Student: The target is the DNA/RNA-binding protein Alba-like domain-containing protein from Trichomonas vaginalis: MEVVNVKQHTQMKTLIEYCEKRIDSDNSPGITIVGEEKAVNKAISIAEILKNKYSLIETTTLEESVAKNEPKLTIYLKKTQNSK

The starting antibody Fv, numbered sequentially along each chain, is: VH: EVQLQESGPSLVKPSQTLSLTCSVTGDSVTSDDWSWIRKFPGNKLEYMGYIDDNGNPYYHPSLKSRISITRDTSKNQHYLQLSSVTTEDTATYYCANLQGYYWGEGTLVTVSA VL: DIVLTQSPATLSVTPGDSVSLSCRASQSIHIALHWYQQKSHESPRLLIKYASLLQSGIPSRFSGSGSGTDFTLSINSVETEDFGMYFCQQTYNEPFTFGGGTKLEIK

Backbone model:
Amino acid sequence: MEVVNVKQHTQMKTLIEYCEKRIDSDNSPGITIVGEEKAVNKAISIAEILKNKYSLIETTTLEESVAKNEPKLTIYLKKTQNSK
Amino acid sequence: EVQLQESGPSLVKPSQTLSLTCSVTGDSVTSDDWSWIRKFPGNKLEYMGYIDDNGNPYYHPSLKSRISITRDTSKNQHYLQLSSVTTEDTATYYCANLQGYYWGEGTLVTVSA
Amino acid sequence: DIVLTQSPATLSVTPGDSVSLSCRASQSIHIALHWYQQKSHESPRLLIKYASLLQSGIPSRFSGSGSGTDFTLSINSVETEDFGMYFCQQTYNEPFTFGGGTKLEIK
């Protein structure tokens, strides 16, 4: 599953379009969104936007860096399998 | 607590270069993206640009020919330079982090002959 | 450039009133809209990110809603410290832009 590391300075449009292109690819199982530290809220927002457009199942994990005491959020968005 | 403070001249003559310093305390200048925003008379806000955590700048296209945003990691400061100023550049200048959580107090810069 | 149009330009209210401030984008920006407050002689203060995410330390009487092109900042029971300017900002596409502001003033 492809991983997109969200940086706080990247335009929302650029991130959304990149994710859509990857999800729209044939044989794509979905996408993984990673947001660290100050980019966590942005990663959540991107995942919400993608779930509003695509049929995706979210699984989310949160880590804390031992050295930095800063959160790392990993959001797995897996395409649902439909018979059609 | 992160604190930002702008410094520089309050009066600049037309055709000169406006130079401002933002001093950062409570965080490293390499740990965030740092923006310059200005507020014109009449309460119009313009996002001028930023320098990212790797030291790479972004500039508003209308300013790109005359703006420079840089940093000095040893002094924990970032800087705005705006060349060839006119009276249209009279504004209150703010430094802020890109996400908008922290803002300096702002400094009024008047461009006048 | 994405234009953000705020209305009304001025809103006169009595403390205790509930109010809504509008921000309309010239094209869809999804939820990439943020709200700031600026009082006289102060710096902007971030209230809400991504249309609806209330920031730490901001009173719960503030809330935001909307997506796409139409966004609203709501203040339930305005207090005297709430008077000032309110700006919306988009970060969907560069250049990032601000609305023209709404002045909230005492009636």
């Amino acid at each position: 599953m492809e991983v997109v590391n969200v940086k706080q300075h990247t335009q929302m449009k650029t991130l959304i379009e990149y994710c859509e292109k990857r999800i729209d690819s044939d044989n794509s199982p979905g996408i993984t969104i990673v947001g660290e530290e100050k980019a966590v809220n942005k990663a959540i927002s991107i995942a919400e936007i993608l779930k509003n457009k695509y049929s995706l199942i979210e699984t989310t994990t949160l880590e804390e860096s031992v050295a930095k005491n800063e959160p790392k959020l990993t959001i797995y968005l897996k395409k649902t399998q439909n018979s059609k | 607590e992160v604190q930002l403070q702008e410094s520089g001249p309050s009066l600049v003559k037309p055709s000169q270069t406006l130079s401002l310093t933002c001093s950062v305390t409570g965080d490293s200048v390499t740990s965030d993206d740092w923006s310059w925003i200005r507020k014109f008379p009449g309460n119009k806000l313009e996002y001028m640009g930023y320098i990212d955590d790797n030291g790479n700048p972004y500039y508003h296209p209308s300013l790109k020919s005359r703006i420079s945003i840089t940093r000095d990691t040893s002094k924990n400061q970032h800087y705005l330079q705006l060349s060839s100023v006119t009276t249209e550049d009279t504004a209150t200048y703010y430094c802020a982090n890109l996400q908008g959580y922290y803002w300096g107090e702002g400094t009024l810069v008047t461009v006048s002959a | 450039d994405i234009v953000l149009t705020q209305s009304p330009a001025t809103l006169s209210v009595t403390p205790g009133d509930s109010v809504s401030l509008s921000c309309r984008a010239s094209q869809s920006i999804h939820i990439a809209l943020h709200w700031y407050q600026q009082k006289s002689h102060e710096s902007p203060r971030l209230l809400i990110k991504y249309a609806s995410l209330l920031q730490s330390g901001i009173p719960s009487r503030f809330s935001g809603s909307g997506s796409g092109t139409d966004f609203t900042l709501s203040i339930n029971s305005v207090e005297t410290e709430d008077f000032g300017m309110y700006f919306c900002q988009q970060t969907y596409n560069e250049p990032f832009t601000f609305g023209g502001g709404t002045k909230l003033e005492i009636k």

Tutor: All structures and outcomes here are computed predictions, not measurements.

Student: With H: and L: marking the binder's heavy and light chains, and target residues unprefixed, tell me if Y to D at position H:50 compromises binding.

Tutor: Yes, predicted binding is compromised. In CDR-H2, H:Y50 rests against the target's H9 and hydrogen-bonds to its backbone. The variant has no reliable pose, but aspartate is probably too short to replace either contact.

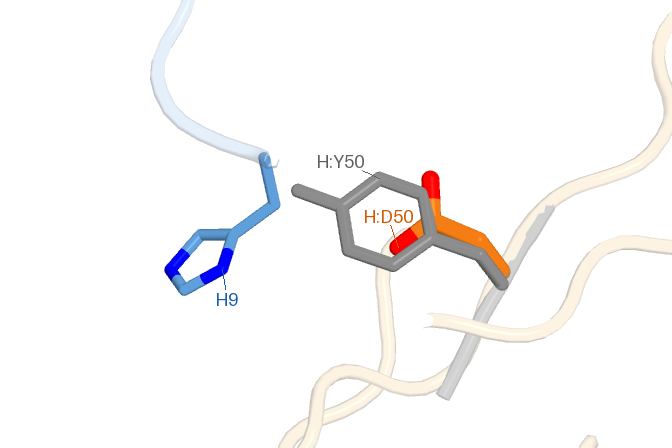
Y to D at position H:50, overlaid on the incumbent's pose near H9, with the old side chain gray, the new one orange and the target blue. The close-ups each come from a single predicted structure, whose polar contacts are dashed; a bond that most other predictions lack is treated as absent in the text.

Student: Is the variant with D to T at position H:33 worth pursuing for binding?

Tutor: No, it is predicted to bind worse. H:D33, in CDR-H1, touches and hydrogen-bonds to H9. Threonine's placement is uncertain, though its hydroxyl may be a poor substitute for a carboxylate beside histidine.

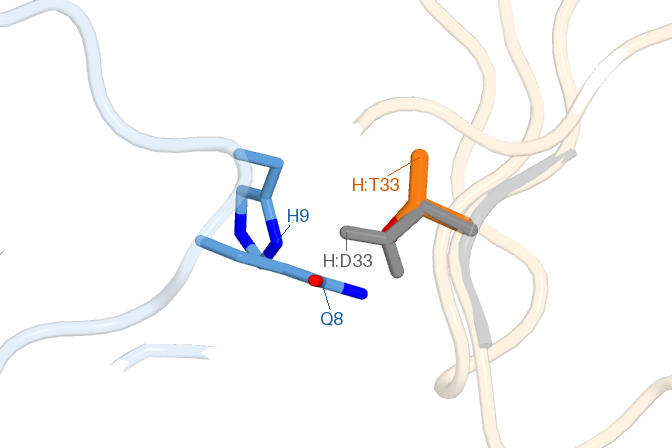
D to T at position H:33, overlaid on the incumbent's pose with Q8 and H9.

Student: Does Y to E at position L:92 strengthen the binder's hold on the target?

Tutor: No, modelled binding gets weaker. L:Y92, in CDR-L3, lies against the helical residues M12, K13 and I16, and makes backbone hydrogen bonds with M12 and K13. No convincing pose emerges for glutamate, whose charge presumably suits this largely nonpolar patch poorly, despite the nearby lysine.

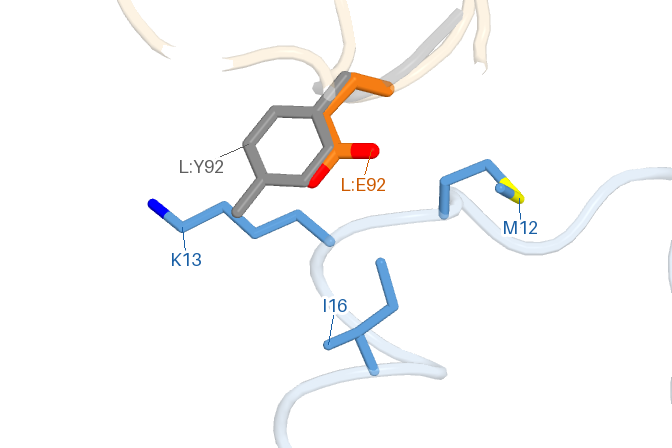
Y to E at position L:92, overlaid on the incumbent's pose with M12, K13 and I16.

Student: Is Y to Q at position L:50 harmful or helpful to the complex?

Tutor: Harmful, the predictions say. L:Y50, in CDR-L2, spans M12, N41, K42 and S45. The variant's pose is unresolved, but a flexible amide may fail to cover that surface as a flat ring does.

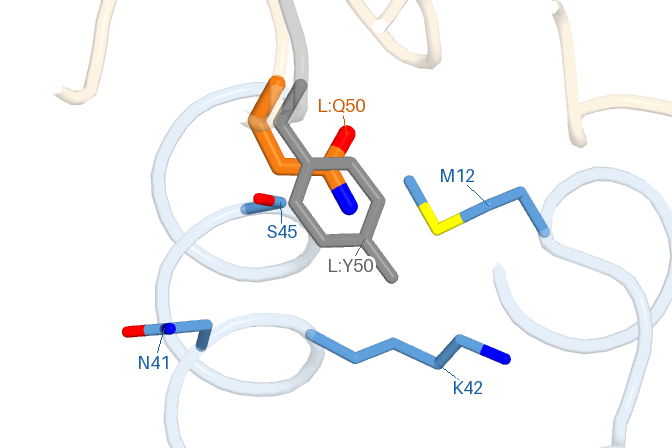
Y to Q at position L:50, with M12, N41, K42 and S45.

Student: Indicate whether D to A at position H:33 raises, lowers or preserves binding.

Tutor: It lowers predicted binding, leaving no dependable pose. Alanine's methyl cannot make aspartate's hydrogen bond to H9. Together with threonine, this suggests that the carboxylate matters.

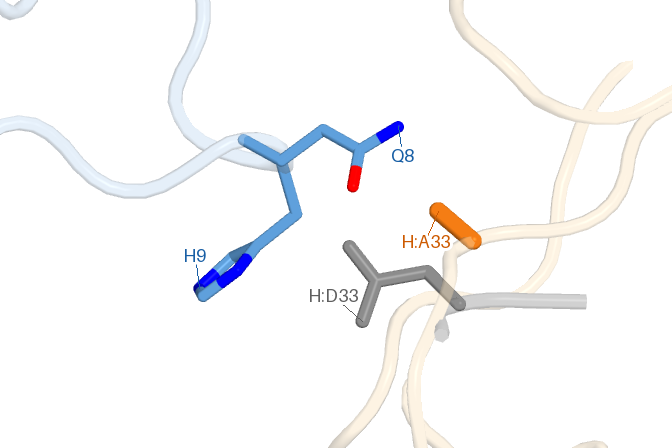
D to A at position H:33, with Q8 and H9.

Student: Tell me if L to M at position H:98 compromises binding.

Tutor: No, predicted binding is intact, at about the same level. In CDR-H3, leucine touches H9, while methionine also reaches Q8. H:Q99 gains a hydrogen bond to the K38 backbone and H:Y101 one to N41, but H:D32 loses its salt bridge with K38. These changes may cancel out, and the starting design remains the incumbent.

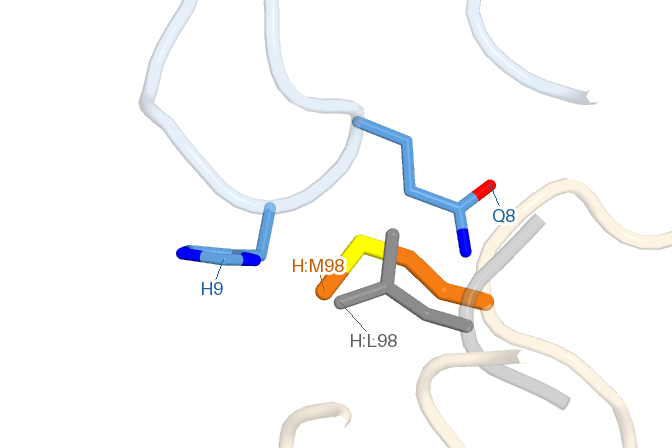
L to M at position H:98, with Q8 and H9.

Student: Is the variant with Y to N at position L:50 worth pursuing?

Tutor: No, the model has it binding worse, with no trustworthy pose. Asparagine is even shorter than glutamine, so it seems unlikely to span tyrosine's contacts from M12 to S45.

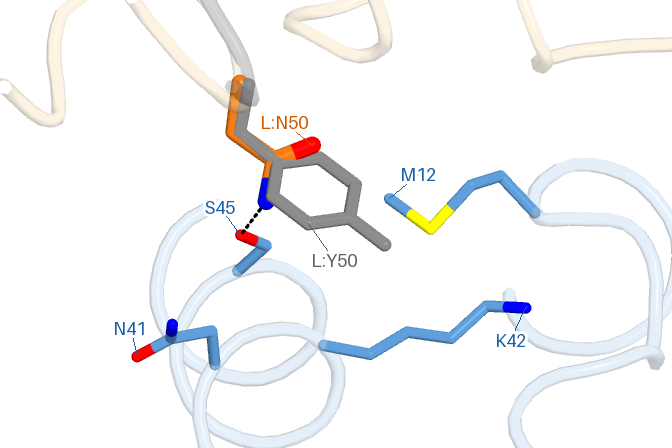
Y to N at position L:50, with M12, N41, K42 and S45.

Student: Does Y to W at position L:50 strengthen binding?

Tutor: No, binding is expected to weaken. Tryptophan is aromatic, yet it yields no credible pose to replace tyrosine's fit against M12, N41, K42 and S45. I infer that the ring's size and shape, or perhaps its hydroxyl, matter too.

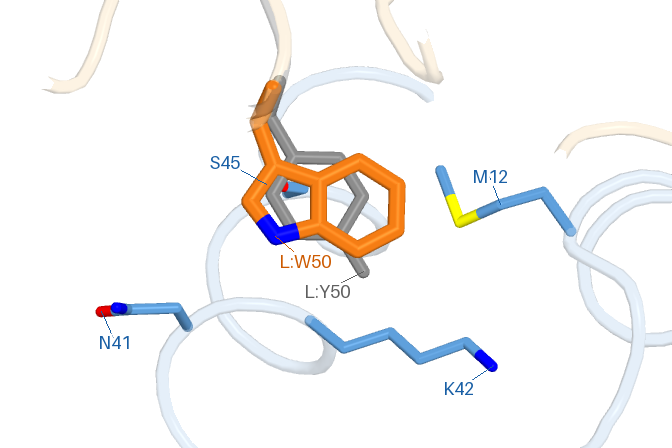
Y to W at position L:50, overlaid on the incumbent's pose with M12, N41, K42 and S45.

Student: Is N to E at position L:93 harmful or helpful?

Tutor: Helpful, by prediction. The asparagine in CDR-L3 merely touches K13; glutamate keeps that contact and adds a salt bridge. L:T91 also gains a backbone hydrogen bond with M12. Pairing with the lysine's positive charge probably explains the gain, and this variant becomes the incumbent.

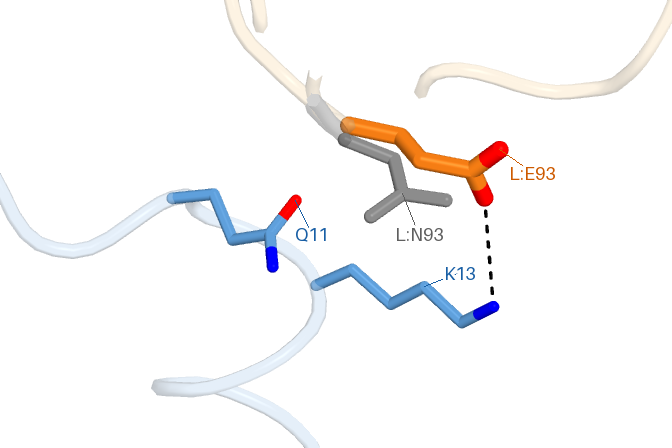
N to E at position L:93, with Q11 and K13.

Student: Indicate whether L to F at position H:98 raises, lowers or preserves binding.

Tutor: It raises predicted binding. Phenylalanine extends leucine's contact with H9 to Q8 as well. H:Q99 trades a hydrogen bond to the Q8 backbone for bonds to its side chain and to the K38 backbone. The H:S31 backbone also bonds to K38, while H:D27 and H:D32 lose their salt bridges to it. Methionine reaches Q8 too, without benefit, so the rigid ring's fit may be the difference. The new incumbent carries H:F98 and L:E93.

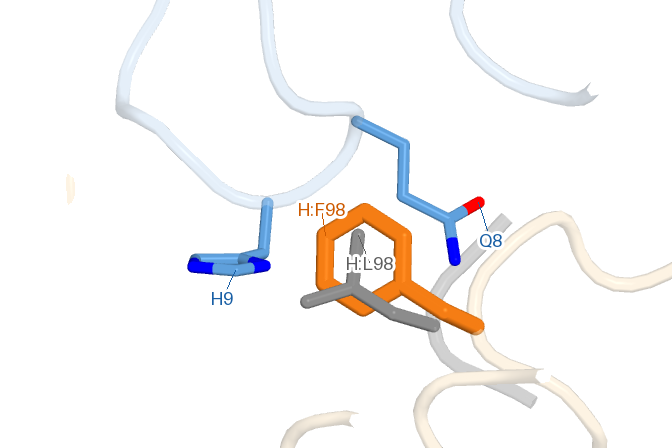
L to F at position H:98, with Q8 and H9.

Student: Tell me if A to V at position L:32 compromises binding.

Tutor: It doesn't; it strengthens modelled binding. In the incumbent, this CDR-L1 alanine only grazes M12, whereas valine sits against it, plausibly filling a hydrophobic gap. L:I31 gains contact with E48 and L:Y92 with I16, although L:Y50 loses touch with M12 and L:Y92 loses its backbone bond to it. L:V32 is carried forward with the other two substitutions.

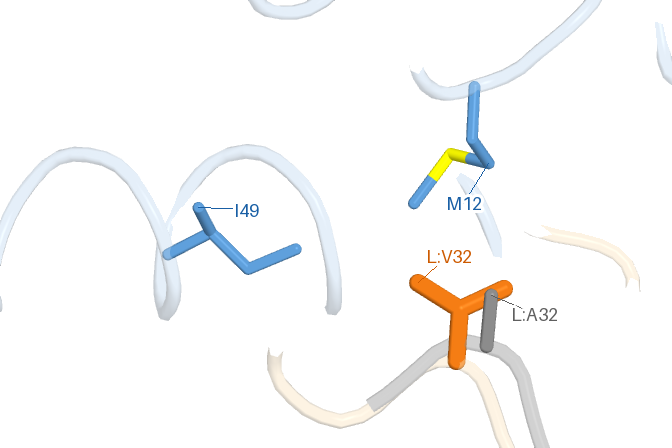
A to V at position L:32, with M12 and I49.

Student: Is the variant with Q to D at position H:99 worth pursuing?

Tutor: No, it is predicted to bind worse. Glutamine in CDR-H3 hydrogen-bonds to both Q8 and the K38 backbone; the shorter aspartate, lacking a side-chain donor, keeps only the bond to Q8. H:D33 also loses its hydrogen bond to Q8. H:D27 regains its salt bridge with K38, which apparently does not compensate.

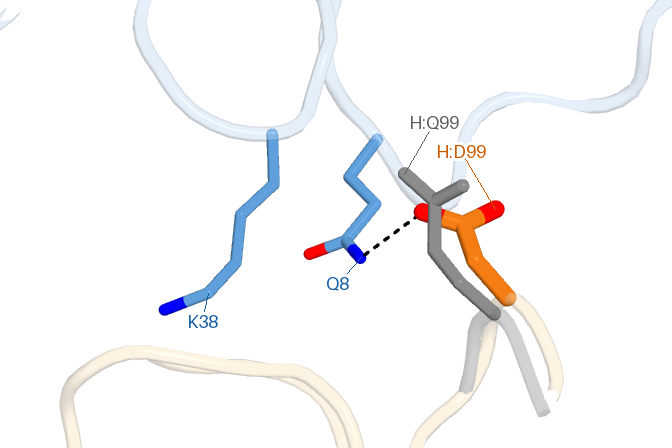
Q to D at position H:99, with Q8 and K38.

Student: Does E to F at position L:94 strengthen the binder's hold?

Tutor: No, computed binding gets weaker. Both residues touch Q11 and hydrogen-bond to it through the CDR-L3 backbone, so the local contacts don't explain this. H:Y50 no longer rests against H9, which hints at an indirect disturbance.

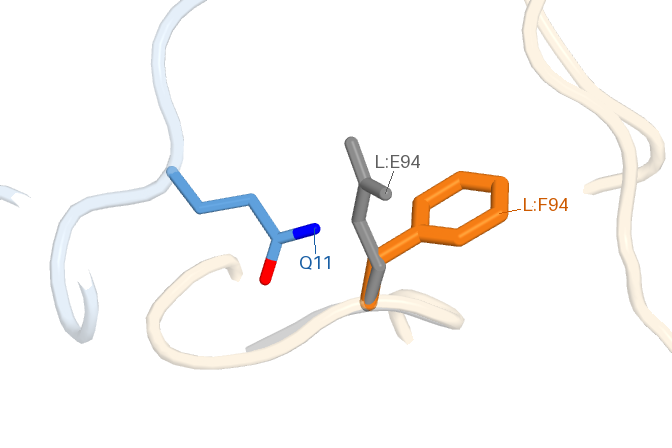
E to F at position L:94, with Q11.

Student: Is D to E at position H:33 harmful or helpful?

Tutor: Neither; it is roughly neutral in the predictions. Aspartate now touches and hydrogen-bonds to both Q8 and H9. Glutamate gives up Q8 but bonds to both the side chain and backbone of H9, while L:I31 loses contact with E48. Unlike threonine and alanine, it keeps the carboxylate, which is probably why it is tolerated. The incumbent retains aspartate.

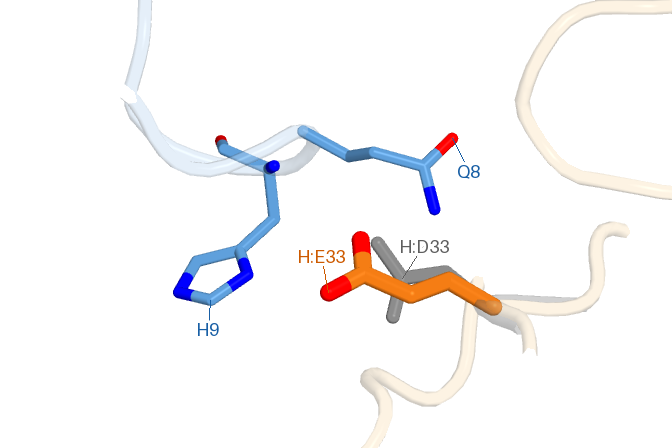
D to E at position H:33, with Q8 and H9.

Student: Indicate whether Y to R at position L:50 raises, lowers or preserves binding.

Tutor: It lowers predicted binding. Tyrosine covers N41, K42 and S45, while arginine touches only K42, putting like charges together. L:I31 also loses contact with E48. As with the other replacements, losing tyrosine's particular fit is the likely cause, so the incumbent stands.

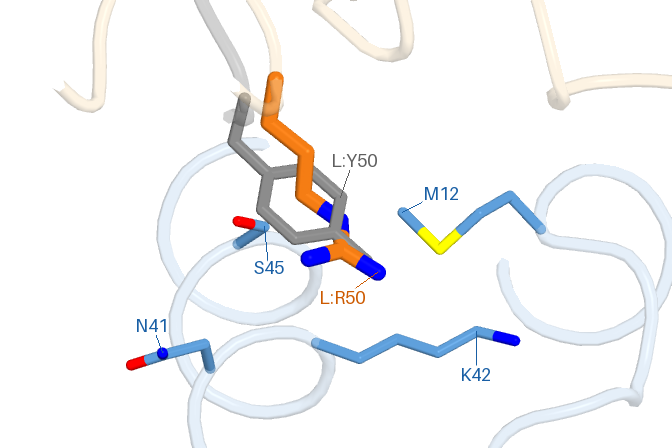
Y to R at position L:50, with M12, N41, K42 and S45.

Student: Which design is best overall, and what does this target want?

Tutor: The best combines N to E at position L:93, L to F at position H:98 and A to V at position L:32. It is predicted to bind far better than the start, with moderate confidence in its interface: VH: EVQLQESGPSLVKPSQTLSLTCSVTGDSVTSDDWSWIRKFPGNKLEYMGYIDDNGNPYYHPSLKSRISITRDTSKNQHYLQLSSVTTEDTATYYCANFQGYYWGEGTLVTVSA VL: DIVLTQSPATLSVTPGDSVSLSCRASQSIHIVLHWYQQKSHESPRLLIKYASLLQSGIPSRFSGSGSGTDFTLSINSVETEDFGMYFCQQTYEEPFTFGGGTKLEIK

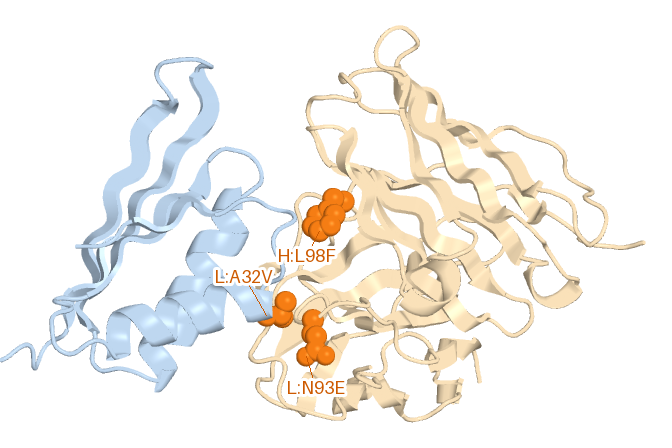
The final complex, with the target pale blue, the binder pale orange and side chains that differ from the start as orange spheres.

Around the target's loop residues Q8 and H9, the predictions favor aromatic rings at H:50 and H:98, a carboxylate at H:33, and glutamine at H:99 bridging to the K38 backbone. Along the helices, they favor valine at L:32 against M12, tyrosine at L:92 over M12, K13 and I16, glutamate at L:93 paired with K13, and tyrosine at L:50 across N41, K42 and S45.

They disfavor replacing L:Y50, even with tryptophan, putting an acid at H:50, H:99 or L:92, shrinking H:33 to a neutral residue, or placing phenylalanine at L:94. Salt bridges to K38 appear expendable, and an added acid seems to help where it meets a positive partner without displacing a useful contact.